# Substitutions in an antibody Fv against the sulfur carrier ThiS

The target was ThiS from Gammaproteobacteria, a small sulfur carrier protein of thiamine biosynthesis. The site was a largely hydrophobic stretch of β-sheet and its flanking loops.

Target: MEVLVNGETKQVSSDTLQSLLKELAFEGDFAVAVNSEFVPRSLYAEQAIQSGDQIDVLSPIAGG

Starting Fv: VH: EVQLVESGAEVKKPGSSVKVSCKASGYTFGISVIHWVRQAPGQGLEWMGGIIVQIEAAYYAQKFQGRVTITADESTSTAYMELSSLRSEDTAVYYCARQDFPGPRALDVWGQGTTVTVSS VL: QSALTQPASVSGSLGQSVTISCTGTSSDIGGNGKLSWYQQHPGKAPNLMIYETTRQSGVSNRFSGSKSGNTASLTISGLQAEDEADYYCSSIDSNGIAVFGGGTKLTVL

The two are predicted to dock like this:
């Protein structure tokens, strides 16, 4: 399926947010929203992902 | 009405620390990023860092790494910025400002500013 | 080059138009960065005027923003005395990192 991640089109095979974040190799501290709605980490496995979904990930670069 | 209200003016000696508070109201504080921006007398705006309140993750401009600590307390809807090892060059007005997340990547609400004067 | 470059000052007469430029890199303006314009009157906090090219609620239609390549422009038409202020461009990237231009002092003659 095709989703938008930070405004870029991505082809993904995952259908939950948890599996999607793993597929795209997001690690460390980040905040996530699906279709403009913040999703807490405890709900990643329950959040369904559908074709055309907009996913925003805010991930500051750790360390300095 | 969305507001950010900062703590009062501070006069500090060189080598000390200052901690400025920024109390938010009129929105859900946990759904935001709080940025800290300072302005020395007669100078421009300088970004210091921010905190992603949703996950309590702070991040800093390289210039301030090691001297600045940014925190948030969701139970009181308050962000804090602490700057240590103060010198006269740190005399400035310190602003907090809000970025929505998710939302436009802009600073849409500003505190009134906290004047910090560092003198001997 | 990550700094945003603005002219130090601009001036115009009452009723005229002025344009303030802001030049950066593709990462600041032409790519991942989202550019905004702020107005700051003396002794006051900055105020968000324009996000990208969209005027914020309550901002006079005399203010307009545009982007072309790695340059953003703020145009103020029909200059009024209260437009005399400092103007800053700023960019925030997808990692939440912000950068400000050096600011432009607008003088209304």
């Amino acid at each position: 399926m095709e989703v938008l991640v930070n405004g870029e089109t991505k082809q993904v095979s995952s259908d939950t947010l948890q599996s999607l974040l793993k597929e795209l190799a997001f690690e460390g501290d980040f905040a996530v929203a699906v279709n403009s709605e913040f999703v807490p980490r405890s709900l990643y496995a329950e959040q369904a992902i559908q074709s055309g979904d907009q996913i925003d990930v805010l991930s500051p670069i750790a360390g300095g | 009405e969305v507001q950010l209200v900062e703590s009062g003016a501070e006069v500090k000696k060189p080598g000390s620390s200052v901690k400025v508070s920024c109390k938010a109201s009129g929105y859900t504080f946990g759904i935001s990023v709080i940025h800290w921006v300072r302005q020395a007398p007669g100078q421009g705006l300088e970004w210091m860092g921010g905190i992603i309140v949703q996950i309590e993750a702070a991040y800093y401009a390289q210039k301030f790494q090691g001297r600045v600590t940014i925190t948030a307390d969701e139970s009181t809807s308050t962000a804090y910025m602490e700057l240590s090892s103060l010198r006269s060059e740190d005399t400035a007005v310190y602003y907090c400002a809000r970025q929505d997340f998710p939302g436009p990547r802009a600073l849409d609400v500003w505190g009134q500013g906290t004047t910090v004067t560092v003198s001997s | 080059q990550s700094a945003l470059t603005q002219p130090a000052s601009v001036s115009g007469s009452l009723g005229q138009s002025v344009t303030i430029s802001c030049t950066g890199t593709s990462s600041d303006i032409g790519g991942n960065g989202k550019l905004s314009w702020y107005q700051q009157h003396p002794g006051k906090a900055p105020n968000l005027m324009i996000y990208e090219t969209t005027r914020q609620s309550g901002v006079s239609n005399r203010f307009s923003g545009s982007k072309s390549g790695n340059t953003a422009s703020l145009t103020i038409s029909g200059l009024q005395a209260e437009d005399e202020a400092d103007y800053y461009c700023s960019s925030i990237d997808s990692n939440g990192i912000a950068v400000f231009g050096g600011g432009t002092k607008l003088t209304v003659l």

Nothing here rests on a binding measurement; structures and outcomes alike were computed. H: and L: mark the binder's heavy and light chains, unprefixed residues are the target's, and numbering is sequential along each chain.

At the start, CDR-H3 lay across the strands, with H:F101 against A31, V32, D56 and L58, and H:P102 against A33 and S36. In CDR-H2, H:I52 met L58 and P60, H:Q54 met F38, and H:I55 met D29 and F30. H:Y59 and L:N95 also rested on P60.

## Trial 1: L:G96→L

The L:G96→L variant lost a great deal of predicted affinity against the starting design, which remained the baseline. This CDR-L3 glycine had grazed L58, and with leucine the Fv could not be placed reliably. The starting arrangement may have left little room for a side chain.

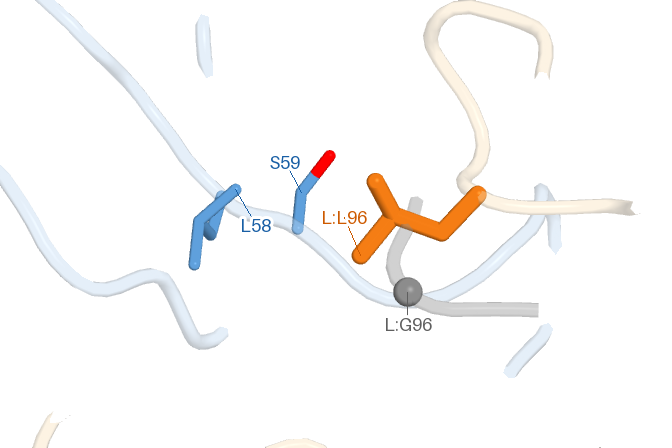
L:G96→L near L58 and S59, with the old residue gray, the new one orange and the target's residues blue. Each close-up shows one of several predicted models, with close polar atoms joined by dashes; the text counts only contacts that most of the models share.

## Trial 2: H:D100→E

With H:D100→E, predicted binding improved, and the variant became the baseline. Neither acid held a lasting contact with ThiS, so the contacts did not explain the gain. The longer side chain may have influenced how CDR-H3 presented the neighbouring H:F101.

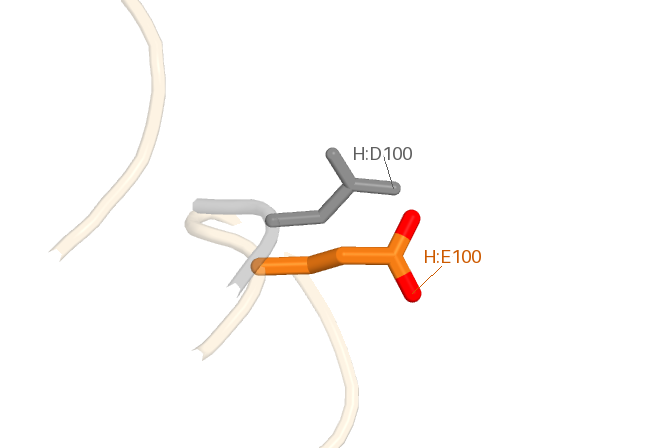
H:D100→E, with no target residue near enough to draw.

## Trial 3: H:A57→T

The computed affinity of the H:A57→T variant came out ahead, and the substitution joined the baseline. In CDR-H2, alanine had only brushed D29, whereas threonine hydrogen-bonded to it. Elsewhere, L:N95 picked up I61. Giving an acidic loop residue a polar partner plausibly accounted for the gain.

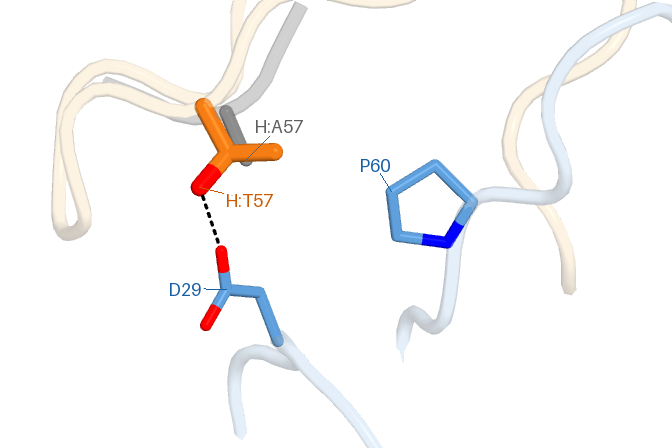
H:A57→T beside D29 and P60.

## Trial 4: H:I55→L

The H:I55→L variant was expected to bind more weakly than the baseline and was dropped. Leucine kept the contacts with D29 and F30 and even reached A31, so lost contacts were not the explanation. Isoleucine's β-branched shape perhaps suited this part of CDR-H2 better.

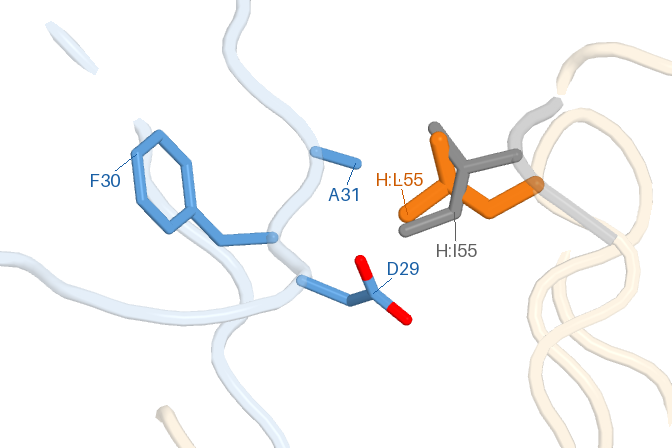
H:I55→L beside D29, F30 and A31.

## Trial 5: L:S94→I

The L:S94→I variant roughly kept its predicted affinity and was not adopted. The CDR-L3 serine had shared a main-chain hydrogen bond with S59; isoleucine instead skimmed N6, V57, L58 and S59. These glancing contacts may have offset the lost bond.

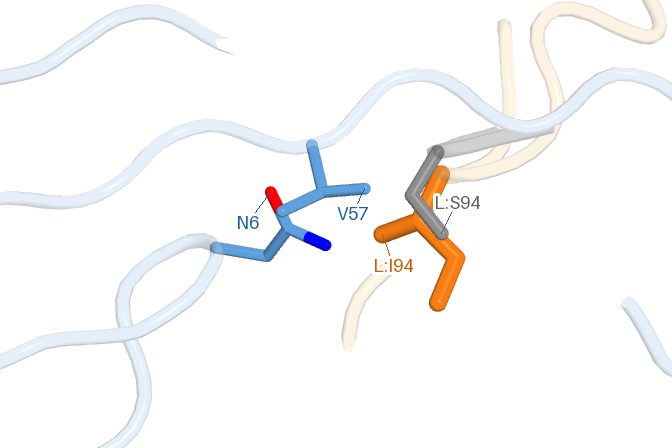
L:S94→I near N6 and V57.

## Trial 6: L:G96→L

When L:G96→L was repeated, now alongside H:E100 and H:T57, predicted binding again worsened sharply, and glycine stayed. Its light touch on L58 once more gave way to a complex too uncertain to interpret. Those heavy-chain changes had apparently done nothing to accommodate leucine.

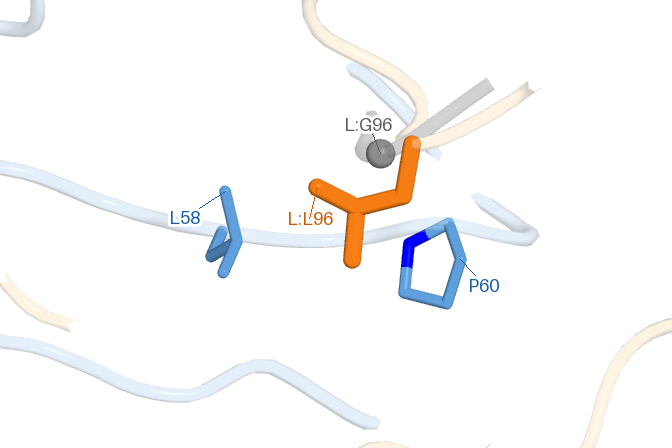
L:G96→L near L58 and P60.

## Trial 7: L:L35→I

The modelled affinity of the L:L35→I variant came out about even, leaving the baseline unchanged. Neither isomer at this CDR-L1 position engaged ThiS steadily. A hydrogen bond appeared between L:N32 and E8 but brought no evident benefit.

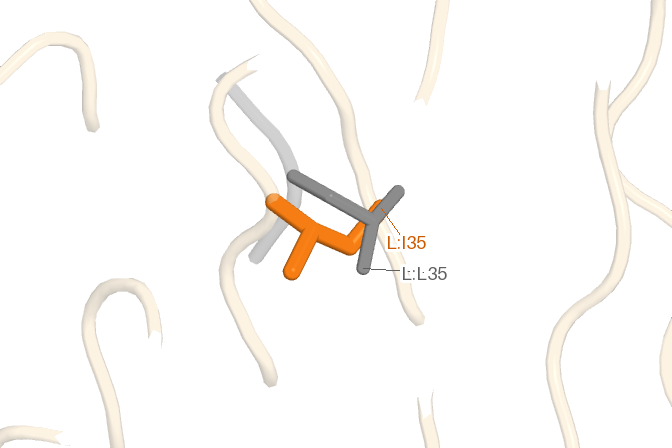
L:L35→I, with no target residue near enough to draw.

## Trial 8: H:I52→N, L:N95→R and L:I97→L

The variant combining H:I52→N, L:N95→R and L:I97→L was expected to bind far more weakly and was discarded. In the baseline, H:I52 had covered L58 and P60, L:N95 had lain against S59 and I61, and L:I97 had just reached I61. No dependable binding geometry emerged afterwards. An amide on a hydrophobic patch, or a bulky charge beside I61, could have been responsible, but no substitution was isolated.

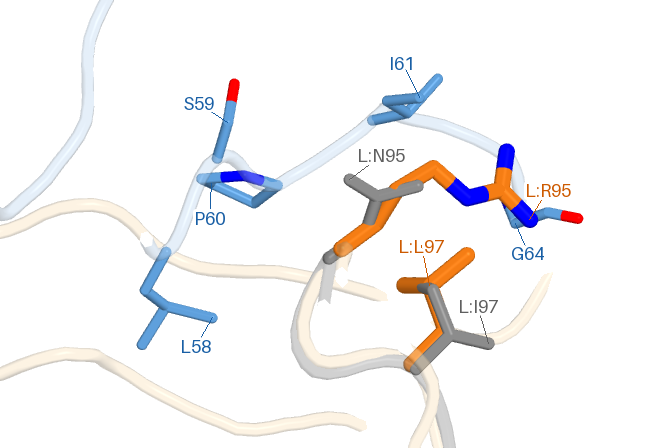
L:N95→R and L:I97→L, with the variant superposed on the earlier pose, near L58, S59, P60, I61 and G64.

## Trial 9: H:I55→D

The H:I55→D variant suffered a large loss of predicted affinity, so isoleucine stayed. It had packed against D29 and F30, whereas aspartate left the Fv without a convincing placement. Removing hydrophobic surface while setting a carboxylate next to D29 was the likely cause.

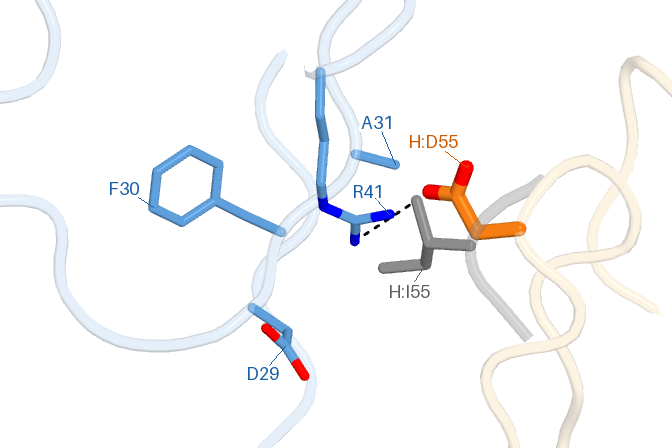
H:I55→D near D29, F30, A31 and R41.

## Trial 10: H:Q54→L

With H:Q54→L, computed binding worsened, and the baseline stood. Both side chains leaned on F38 from CDR-H2, so the contacts offered no explanation. An aromatic neighbour was evidently not enough to make the more hydrophobic residue preferable.

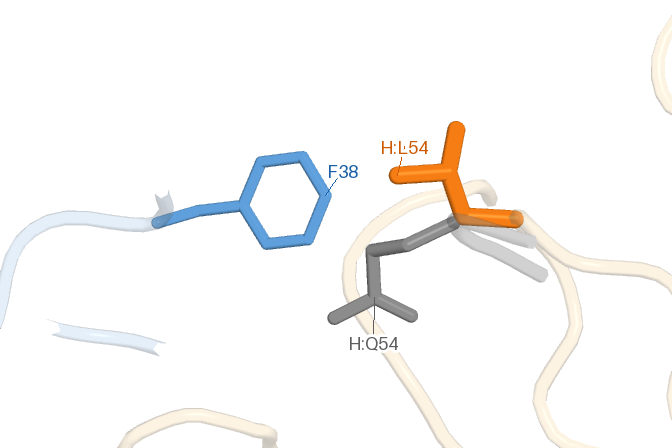
H:Q54→L beside F38.

## Trial 11: H:I55→N

The predicted affinity of the H:I55→N variant came out behind, and it was set aside. Asparagine traded packing on D29 and F30 for a hydrogen bond to the F30 backbone, while H:F101 gained F38. The neutral amide cost less than aspartate had, consistent with charge repulsion there, but its bond apparently did not repay the lost packing.

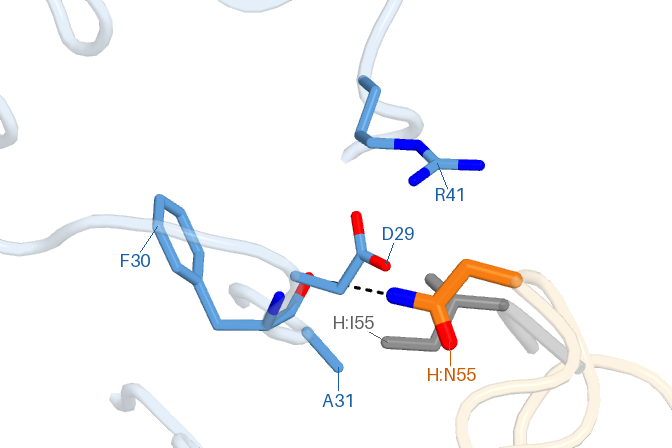
H:I55→N near D29, F30, A31 and R41.

## Trial 12: H:I55→L, L:N95→G and L:G96→I

Together, H:I55→L, L:N95→G and L:G96→I were expected to weaken binding greatly, and none was kept. H:L55 still met D29 and F30, L:I96 settled against L58, and H:P102 gained D56. However, L:G95 gave up asparagine's packing on S59 and I61, merely grazing L58 and S59. H:I55→L alone had cost less, suggesting that the CDR-L3 pair added to the damage.

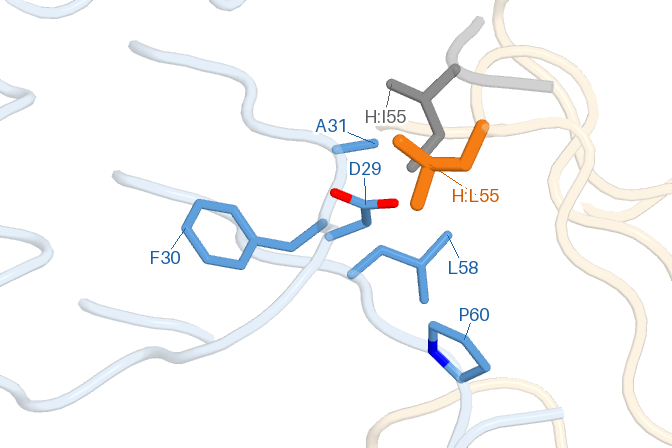
H:I55→L, shown with D29, F30, A31, L58 and P60.

## Trial 13: H:Y59→F, H:F101→L and L:S94→T

The variant carrying H:Y59→F, H:F101→L and L:S94→T lost much of its computed affinity and was not retained. Beforehand, H:Y59 had rested on P60, L:S94 had bonded to the S59 backbone, and H:F101 had spanned A31 to A33 and D56 to L58. The new complex could not be modelled with confidence. Losing the central aromatic ring was a natural suspect, though its effect was never separated from the others.

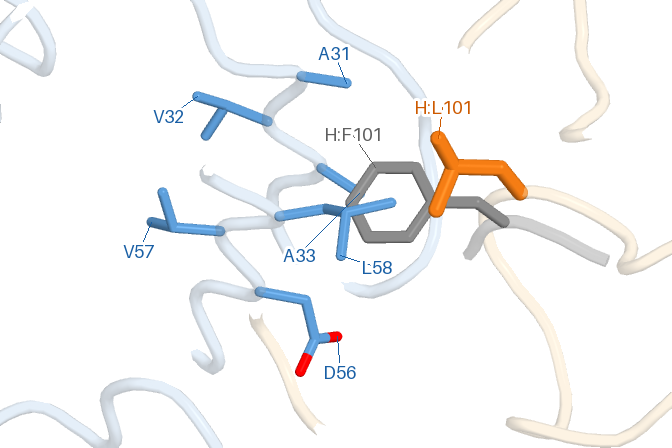
H:F101→L with A31, V32, A33, D56, V57 and L58.

## Trial 14: H:Y59→I, L:S94→D and L:N95→Y

With H:Y59→I, L:S94→D and L:N95→Y, predicted binding worsened severely, and the baseline was kept. H:I59 still met P60 and L:Y95 still met I61, but L:D94 now lay against N6, and both light-chain positions lost their hold on S59. H:F101 also let go of A33, while H:T57 gained P60 and H:P102 gained F38. Disengaging S59 may have mattered, but the blame could not be assigned to one substitution.

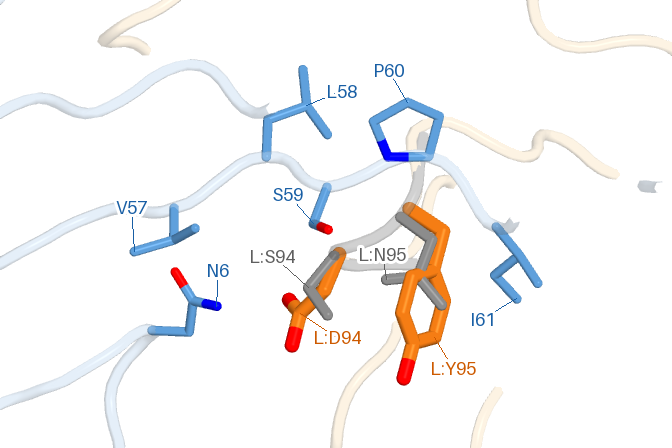
L:N95→Y and L:S94→D near N6 and V57 to I61.

## Trial 15: H:F29→S, H:G30→S and L:G96→L

The modelled affinity of the variant with H:F29→S, H:G30→S and L:G96→L came out ahead, and all three entered the baseline. The Fv shifted on ThiS. Neither CDR-H1 position had made a steady contact before; now H:S29 packed against E37 and formed a main-chain hydrogen bond with F38, while H:S30 brushed S36 and F38. H:I31 took over A31, V32 and A33 from H:F101.

L:L96, twice very costly alone, now sat against L58 and P60 where glycine had only skimmed L58. The CDR-H1 changes probably favored an orientation with room for it, although the individual contributions remained unresolved.

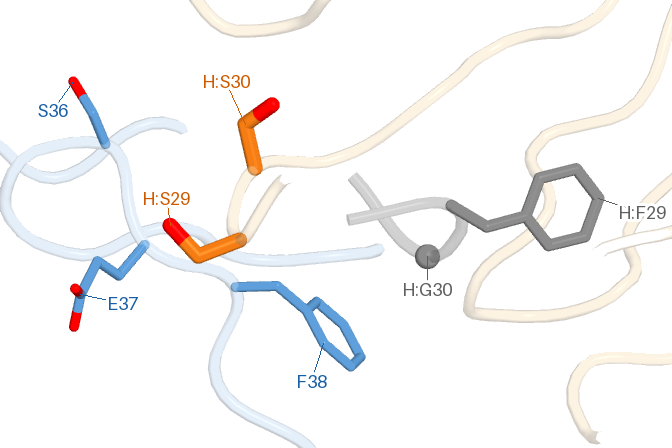
H:F29→S and H:G30→S near S36, E37 and F38, with the old binder superposed on the new pose.

## Trial 16: H:I31→Y

The H:I31→Y variant was expected to bind far more weakly than this baseline and was rejected. Isoleucine had covered A31, V32, A33 and F38; tyrosine kept only F38. H:F101 returned to A31 and A33, and H:P102 to A33. Meanwhile H:S29 lost its bond to F38, H:I52 lost S59, and H:T57 lost P60. The ring was probably too large to lie against the strand, and so disturbed the shifted arrangement.

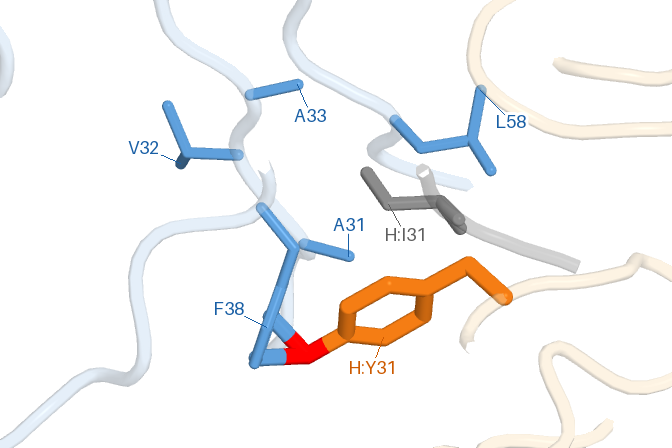
H:I31→Y with A31, V32, A33, F38 and L58.

## The final design

The best design was that of trial 15, carrying H:F29→S, H:G30→S, H:A57→T, H:D100→E and L:G96→L. It was predicted to bind far better than the start, with moderate confidence in the modelled interface.

Final Fv: VH: EVQLVESGAEVKKPGSSVKVSCKASGYTSSISVIHWVRQAPGQGLEWMGGIIVQIETAYYAQKFQGRVTITADESTSTAYMELSSLRSEDTAVYYCARQEFPGPRALDVWGQGTTVTVSS VL: QSALTQPASVSGSLGQSVTISCTGTSSDIGGNGKLSWYQQHPGKAPNLMIYETTRQSGVSNRFSGSKSGNTASLTISGLQAEDEADYYCSSIDSNLIAVFGGGTKLTVL

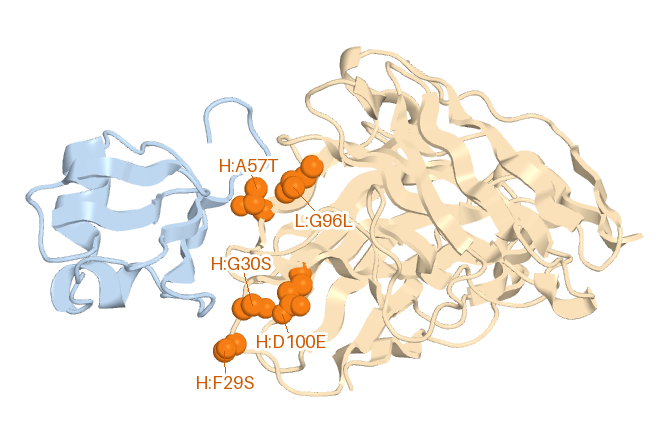
The whole final complex, with ThiS pale blue, the binder pale orange and the side chains that differ from the start as orange spheres.

## What ThiS wants from a binder

The predictions favored closely fitted hydrophobic cover over the strands: a compact aliphatic H:I31 on A31 to A33, an aromatic H:F101 on D56 to L58, and H:P102 beside S36 and D56. H:I52 and L:L96 covered L58 and P60, with H:Y59 also on P60. Of these, H:I52, H:Y59 and H:F101 were changed only in combinations, and H:P102 never, so their exact requirements remained open.

Around the rim, the predictions favored small polar residues able to hydrogen-bond, namely H:T57 with D29 and H:S29, through its backbone, with F38. They also preferred isoleucine at H:55, glutamine over leucine at H:54, and glutamate over aspartate at H:100, despite its lack of steady contact.

They argued against an acid beside D29, exchanging the packing of H:I55 for a hydrogen bond, and a bulky ring at H:31. Leucine at L:96 was to be avoided on its own, and was favored only together with the CDR-H1 serines and the shifted pose.